Fitting a minibinder to an Entamoeba beta lactamase domain

How does a small protein grip a surface where aromatic rings sit among charges, hydroxyls and exposed backbone? It has to cover the greasy parts without stranding the polar groups away from water. That is the problem posed by this site, a mix of loops and helices on a putative beta lactamase domain from Entamoeba.

The target sequence, possibly one domain of a larger protein: MAKLNSLIYSCLPTGIIQANCCILGNPETGNYIVTDVGGDADRVISRAKSIGLKKCIGVYFTHGHFDHVSGAKKIKELTGAPLCLHEKDIELYNNLPMQCDYFGVPEVSNLPPIDIILKGGDEINLDGHKGVVLHTPGHSPGSCSFYFKDEEIVINGDTLFAGSYGRTDLWGSSFSQLKASIKNVLFSLPMNTIVVTGHGSNTTIREAKKSNMICFA

The starting minibinder: REPMEQAIRRLEEQLESNRRFLKRFMAKNSDPALRARVKAQFDQMKKELQEALRNAKRALAAS

Folding the sequences together gives this model.
């Protein structure tokens, strides 16, 4: 029996801060996962349908900041899929009102519980297509990057941006951890790996190693 | 040279944001245990950002 290696993906900004939501799907089965639903859960589902996808089998949060998780209740209601988050960001997730007050945005509360507690090294399995959860703390204590080797992508949330890196002035942040996560974990990935960022444009490991601000900080 | 200057500016912005957040948090919260825990977190973050800023400034001066 031949192994299926091709997935499709679509990225769209969601919610009031326009956090990137990534849809990663198997066109043969119609099964898909989503990462970081900052809002607009109905638009996320409509996008998945428009590219031939049918069933969400998991929601994976890169970290527990409000702009990446504010759609959790609605996406859970629409899909029934398990919500997944790293253990070290559960406190952030449970304290969205504090975050919303700090950022001066409308309060989001009463998020459903996280169904699957992630740890570094955990596997993401989409019909035999495998990704790995990389623990990449610094922007938040439980920041993760989801690496799909065969698809040559890493969905890294707010750890790296095109040309820049995630802020480390928020609850539980650490600049030294962020720098170590980027230099020791992300920069060890193949150079042509596409970095799907939490906001704005994609980049690559090659481009980041060459000229990202973190290299000079 | 310009990337080093950009990195310095970003670190300076994060230091100011760290200071402003802590001030605002302390003004809104009276629980002594919570205040102590958050202050310790932000003091550690400040130390790390200050060290990173010193290192970046040394690297710029050496370029």
């Amino acid at each position: 029996m031949a192994k299926l290696n091709s997935l499709i993906y679509s990225c769209l900004p969601t919610g009031i801060i326009q956090a990137n939501c990534c849809i990663l799907g198997n066109p043969e089965t119609g099964n898909y996962i989503v990462t970081d639903v900052g809002g607009d859960a109905d638009r996320v589902i409509s996008r998945a349908k428009s590219i031939g996808l049918k069933k969400c089998i998991g929601v994976y949060f890169t970290h527990g900041h409000f702009d990446h998780v504010s759609g959790a209740k609605k996406i859970k209601e629409l899909t029934g899929a398990p919500l997944c988050l790293h253990e070290k960001d559960i406190e952030l997730y449970n304290n969205l009102p504090m975050q919303c007050d700090y950022f001066g945005v409308p309060e989001v509360s009463n998020l459903p519980p996280i169904d699957i507690i992630l740890k570094g090294g955990d596997e993401i399995n989409l019909d035999g297509h495998k990704g790995v959860v990389l623990h990449t703390p610094g922007h938040s204590p439980g920041s993760c990057s989801f690496y799909f080797k065969d698809e040559e992508i890493v969905i890294n949330g707010d750890t790296l941006f095109a040309g820049s890196y995630g802020r480390t002035d928020l609850w539980g942040s650490s600049f030294s951890q962020l720098k170590a996560s980027i230099k020791n974990v992300l920069f060890s990935l193949p150079m042509n790996t596409i970095v799907v960022t939490g906001h704005g444009s994609n980049t690559t490991i090659r481009e980041a190693k060459k000229s990202n601000m973190i290299c000079f900080a | 040279r310009e990337p080093m200057e950009q990195a310095i500016r970003r670190l300076e912005e994060q230091l100011e944001s760290n200071r402003r957040f802590l001030k605002r948090f302390m003004a809104k919260n009276s629980d002594p245990a919570l205040r102590a825990r958050v202050k310790a977190q932000f003091d550690q973050m400040k130390k790390e950002l200050q060290e990173a800023l010193r290192n970046a400034k040394r690297a710029l001066a050496a370029s």

None of these binders has been made or assayed, so every structure and outcome here is a prediction. The binder has 63 residues and meets the site with two helices; residues numbered above 100 belong to the target. Each candidate is built from the best design so far, called the template, and compared with it.

1. What does F21L do to the first helix, where F21 rests against the target's Y102 and W171? The replacement is predicted to be harmful, and the template stays. Leucine keeps Y102 but touches L170 instead of W171, so in this setting it may bridge the target's rings less well than phenylalanine.

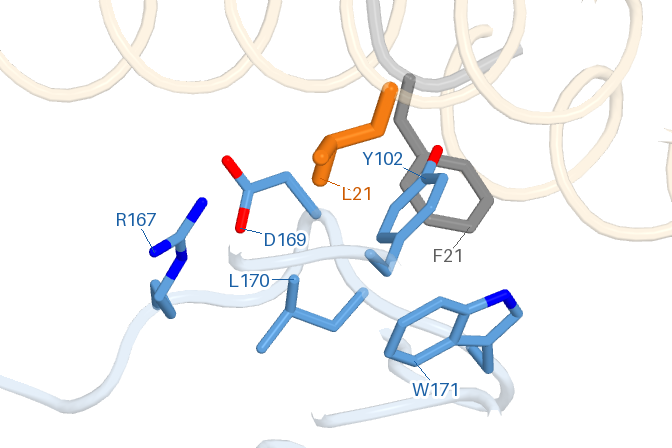
F21L near Y102, L170 and W171, with the old side chain in gray, the new one in orange and target residues in blue. The close-ups each come from a single predicted structure, whose polar contacts are dashed; only those that persist from model to model count as bonds in the text.

2. Q41, on the second helix, only grazes W171 and G172, so how does Q41H fare? This candidate is expected to be a far weaker binder and is dropped. It has no reliable placement on the target, leaving no contacts to explain the loss.

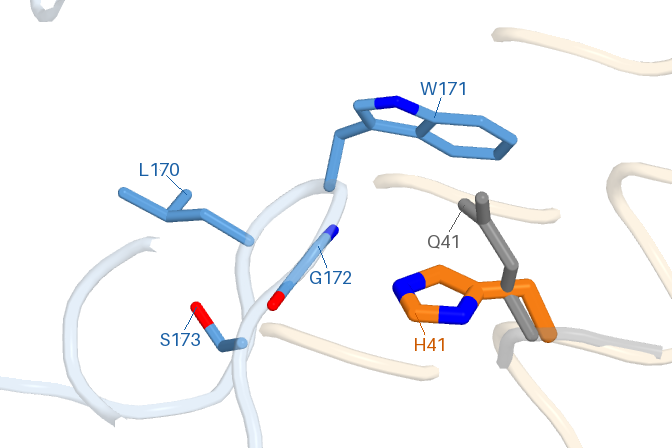
Q41H beside the target loop from L170 to S173.

3. R10, on the first helix, hydrogen bonds to S164 and the Y165 backbone while leaning on Y165 and M213. What comes of R10F? It is computed to be highly favorable and enters the template. Phenylalanine gives up the hydrogen bonds and lies against Y165, R167 and M213. Its ring probably suits this patch, and removing a positive charge near R167 may also help.

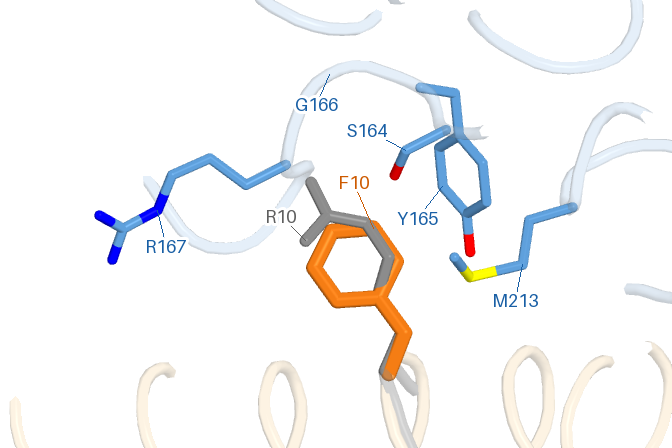
R10F among the target's S164, Y165, R167 and M213.

4. At the start of the first helix, P3 touches F216. Does P3L matter? It is predicted to be harmless, with no gain, so proline stays. Leucine keeps F216 and also reaches S211, a small polar residue that probably offers it little.

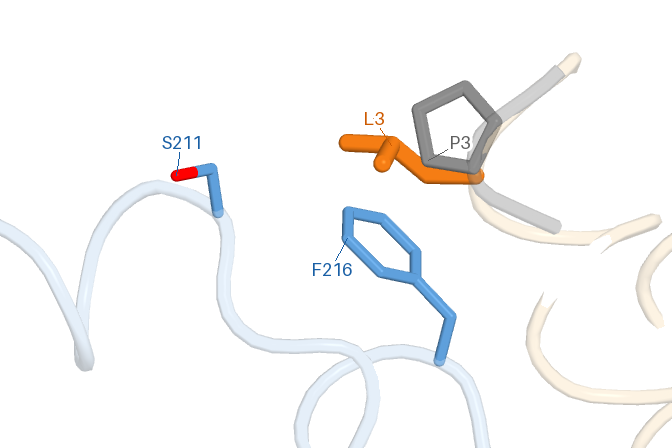
P3L next to the target's S211 and F216.

5. How about Q6M+F10Y+F21L, where Q6 skims M213, F10 covers Y165, R167 and M213, and F21 meets Y102? The combination is computed to be neutral and is not kept. M6 settles on M213, and L21 on Y102 and L170. Y10 retains Y165 and M213 and hydrogen bonds to the backbone of Y165 and R167. Since F21L alone was unfavorable earlier, gains and losses may be cancelling.

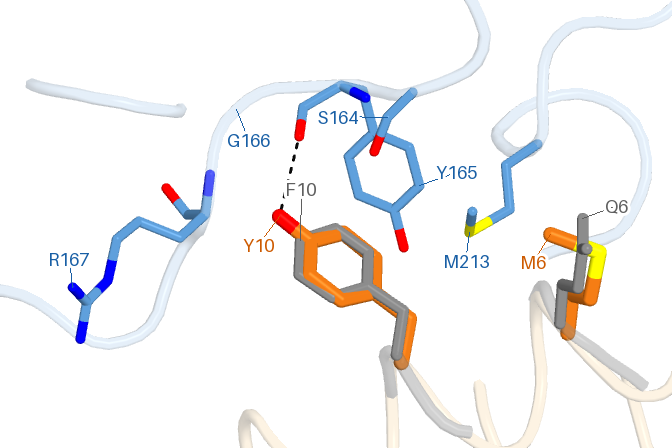
F10Y and Q6M with the target's Y165, R167 and M213.

6. S17, on the first helix, hydrogen bonds to R167 and D169, while Q6 brushes M213 and Q41 brushes W171. What follows from Q6V+S17T+Q41K? The set is predicted to be very harmful and is discarded. No dependable bound structure emerges. Threonine's extra methyl could disturb the polar contacts, but position 41 has already proved sensitive, and the effects cannot be separated.

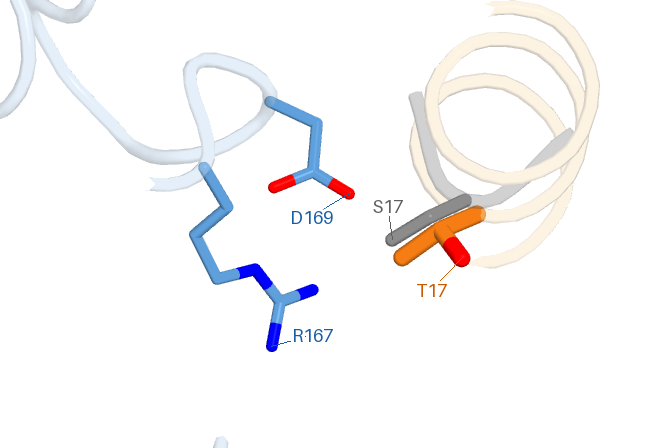
S17T facing the target's R167 and D169.

7. M4 lies on F216, L11 on F175 and A217, and F42 on W171. How does M4I+L11F+F42M, which reshapes hydrophobic contacts on both helices, turn out? A much weaker binder is expected, so the template stands. The candidate cannot be placed with confidence. All three positions remain greasy, which suggests a problem of shape, though no single replacement can be blamed.

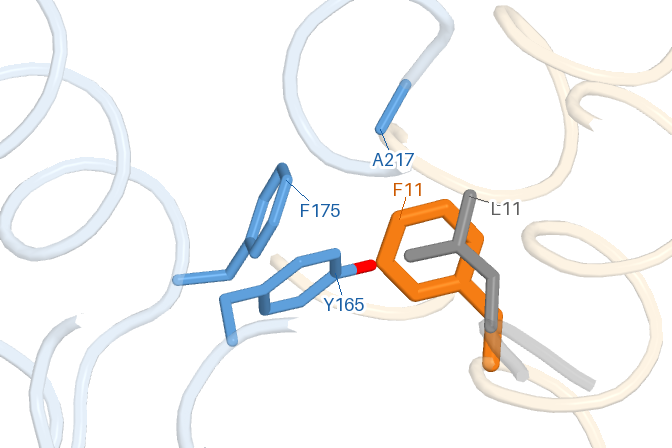
L11F near the target's Y165, F175 and A217.

8. What if F10N puts a small amide where the ring meets Y165, R167 and M213? This is computed to be strongly unfavorable, and F10 remains. Asparagine hydrogen bonds to Y165 and still touches Y165 and M213, but it loses R167, and the binder's Q14 slips off D169. In this template, the new bond apparently cannot repay the lost packing.

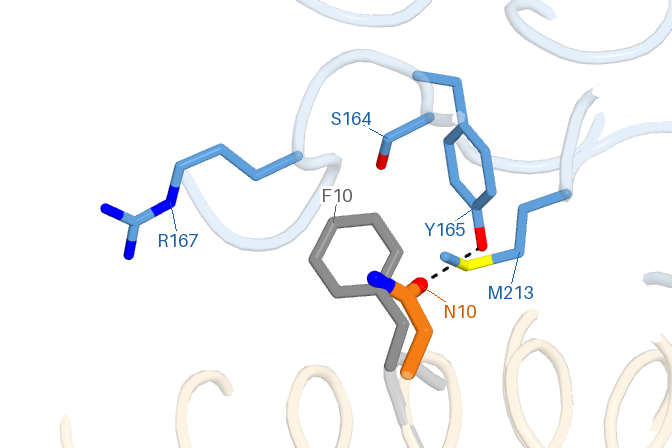
F10N with the target's Y165, R167 and M213.

9. On the first helix, M4 contacts F216, while I8 and L22 have no lasting contact with the target. What is the effect of M4P+I8V+L22F? It is predicted to be helpful, and all three replacements join the template. P4 keeps F216, and V8 and F22 still make no steady contact. Elsewhere, the binder's N55 meets A217 and hydrogen bonds to its backbone, and A56 forms a backbone hydrogen bond with F216. Meanwhile A7 leaves F216, and L11 leaves F175 and A217. The binder seems to reseat itself in favor of the second helix, an effect that can only be credited to the set.

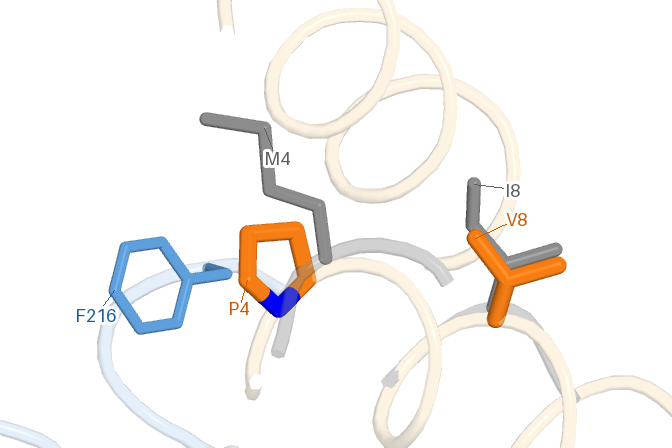
M4P and I8V shown with the target's F216.

10. Q41 now lightly touches L170, W171 and G172. What does shortening it with Q41N do? Binding is expected to be about the same, and glutamine is retained. N41 and the binder's R37 rest on W171, but the A56 bond to F216 disappears amid other small shifts, so the changes plausibly balance.

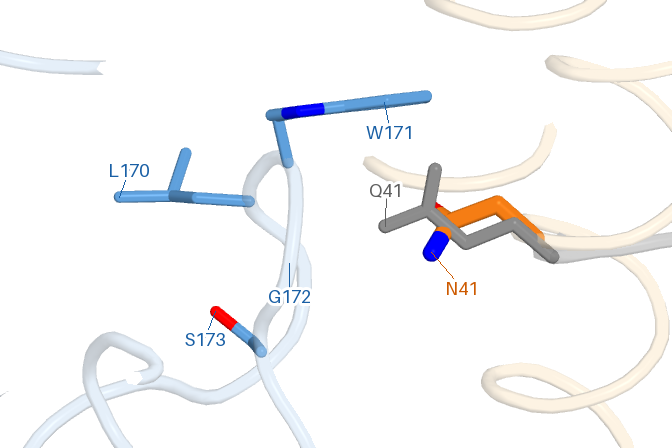
Q41N alongside the target's L170, W171 and G172.

11. A56, late in the second helix, bonds to F216 backbone to backbone. Does adding a hydroxyl through A56S make a difference? The computed effect is neutral, leaving the template unchanged. Serine only grazes F216 and A217, and N55 lets go of A217, while A7 regains F216 and L11 regains F175. The helices appear to trade contacts of similar worth.

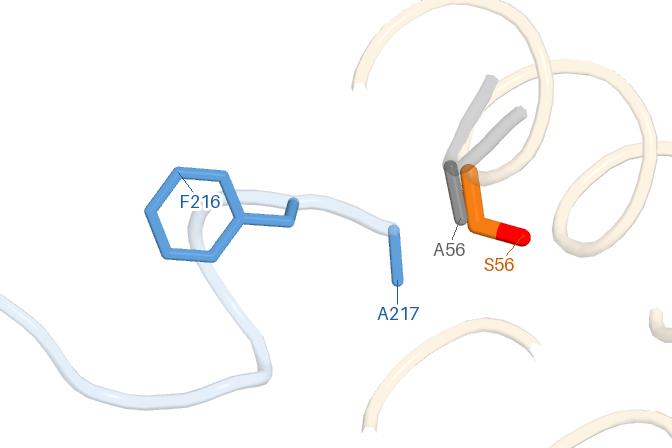
A56S by the target's F216 and A217.

12. How does F10I, a branched aliphatic side chain in place of the ring, suit the patch of Y165, R167 and M213? It is predicted to be very harmful and is set aside. Isoleucine touches only M213, probably because it lacks the reach and shape to meet Y165. Polar links regained elsewhere, from the binder's R24 to the Y102 backbone and from K28 to D101, do not compensate.

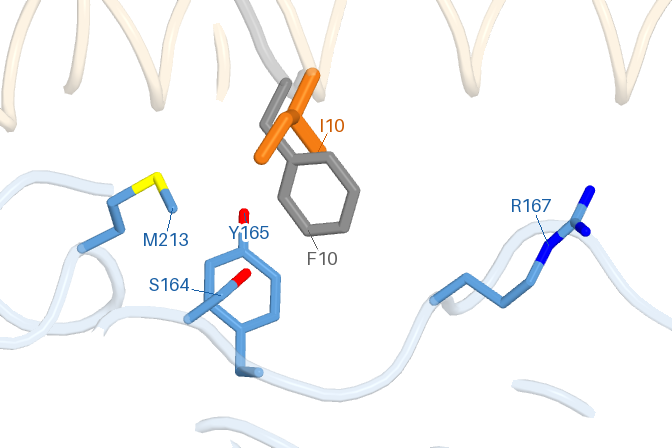
F10I amid the target's Y165, R167 and M213.

13. Near the end of the second helix, A59 sits against F216. What happens when A59L enlarges it? The replacement is predicted to be harmless but no improvement, so alanine stays. Leucine keeps F216, and A7 and L11 recover contacts as N55 and A56 lose some. This looks like another even exchange between the helices.

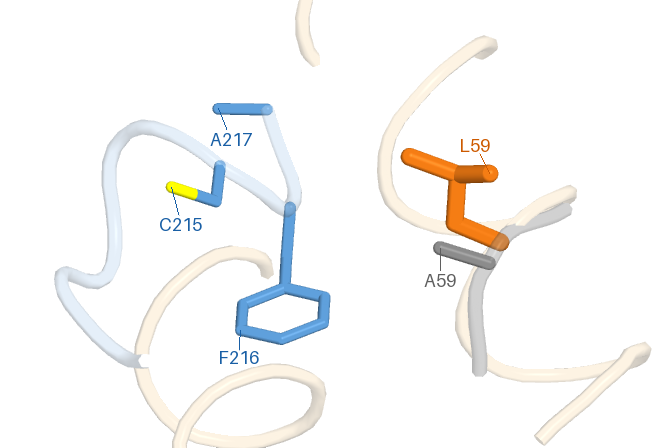
A59L near the target's C215, F216 and A217.

14. A52, on the second helix, lies against F175. Where does A52K lead? The candidate is expected to be a far weaker binder and is rejected. Its bound position is uncertain, but a long, charged side chain may well not fit where a methyl group meets the target's ring.

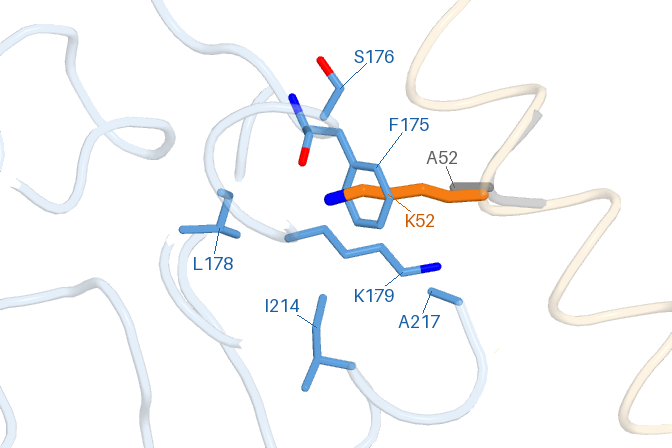
A52K laid onto the earlier design's pose, near the target's F175, K179 and A217.

15. Q14, on the first helix, hydrogen bonds to the side chain and backbone of T168 and touches R167 and D169. With F10 on Y165, R167 and M213, and A52 on F175, what does F10I+Q14Y+A52W bring? It is computed to be strongly unfavorable, and the template holds. There is no trustworthy complex to inspect. F10I alone could account for the loss, though replacing the Q14 amide and crowding F175 may contribute.

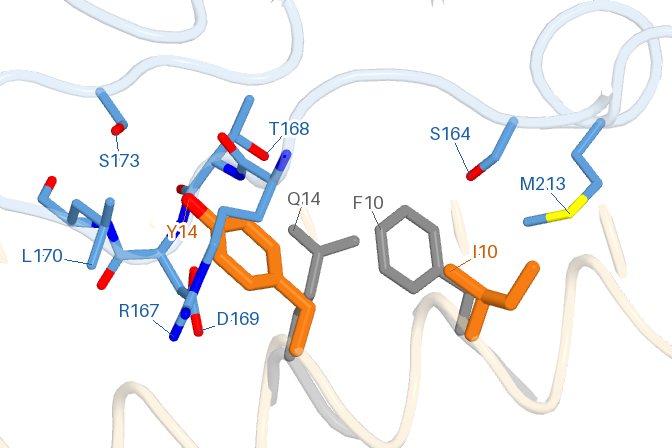
F10I and Q14Y laid onto the earlier design's pose, with the target's R167, T168, D169 and M213.

16. Q6 now rests on M213, F10 still spans Y165, R167 and M213, and A52 meets F175. How does Q6R+F10N+A52G compare? It is predicted to be harmless overall, but is not adopted. R6 keeps M213 and hydrogen bonds to the G163 backbone, while N10 bonds to Y165 and touches both Y165 and M213. G52 only skims F175 and A217, and L11 returns to F175. F10N alone was very unfavorable, so its companions or the updated template presumably make up for the missing ring.

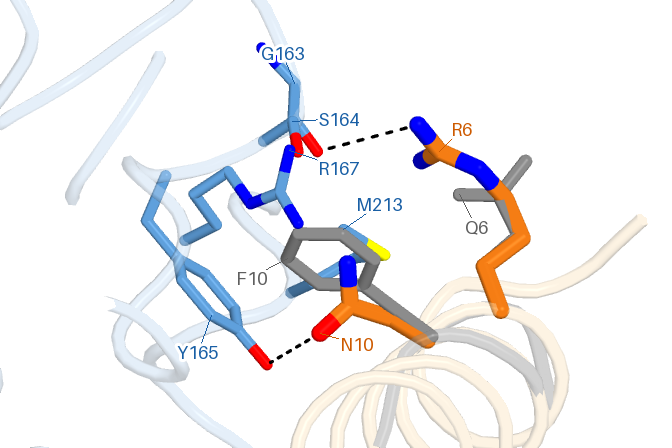
F10N and Q6R with the target's G163, Y165 and M213.

The best design is candidate 9, which carries M4P+I8V+R10F+L22F. It has a confidently modelled interface and is expected to be a far stronger binder than the starting design.

Its sequence: REPPEQAVRFLEEQLESNRRFFKRFMAKNSDPALRARVKAQFDQMKKELQEALRNAKRALAAS

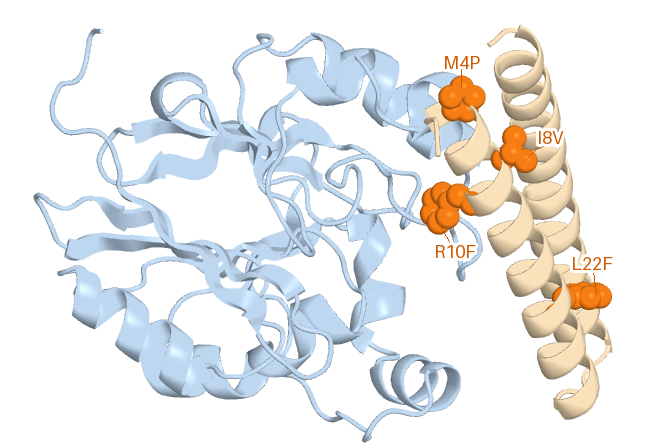
The whole final complex, with the target in pale blue, the binder in pale orange and side chains that differ from the start as orange spheres.

For this target, the predictions most clearly favor phenylalanine at binder position 10, lying across Y165, R167 and M213. Arginine, isoleucine and asparagine each fare much worse when nothing else differs, although tyrosine and asparagine are tolerated within particular combinations. The predictions also favor P4, V8 and F22 as a group.

The modelled interface pairs polar side chains with the target's polar groups: Q14 with T168, S17 with D169, E48 with S174 and S176, and N55 with the A217 backbone. Nonpolar ones cover the rest, with F21 on Y102, V38 on W171, M45 on L170, A52 on F175, and P3, P4 and A59 around F216. Many of these are never varied alone, so their individual worth is unknown.

The predictions favor keeping position 52 small and position 41 an amide, and avoiding lysine at 52, histidine at 41 and a lone change to leucine at 21. Extra hydrophobic bulk at positions 3 and 59 is tolerated beside F216, but brings no predicted gain.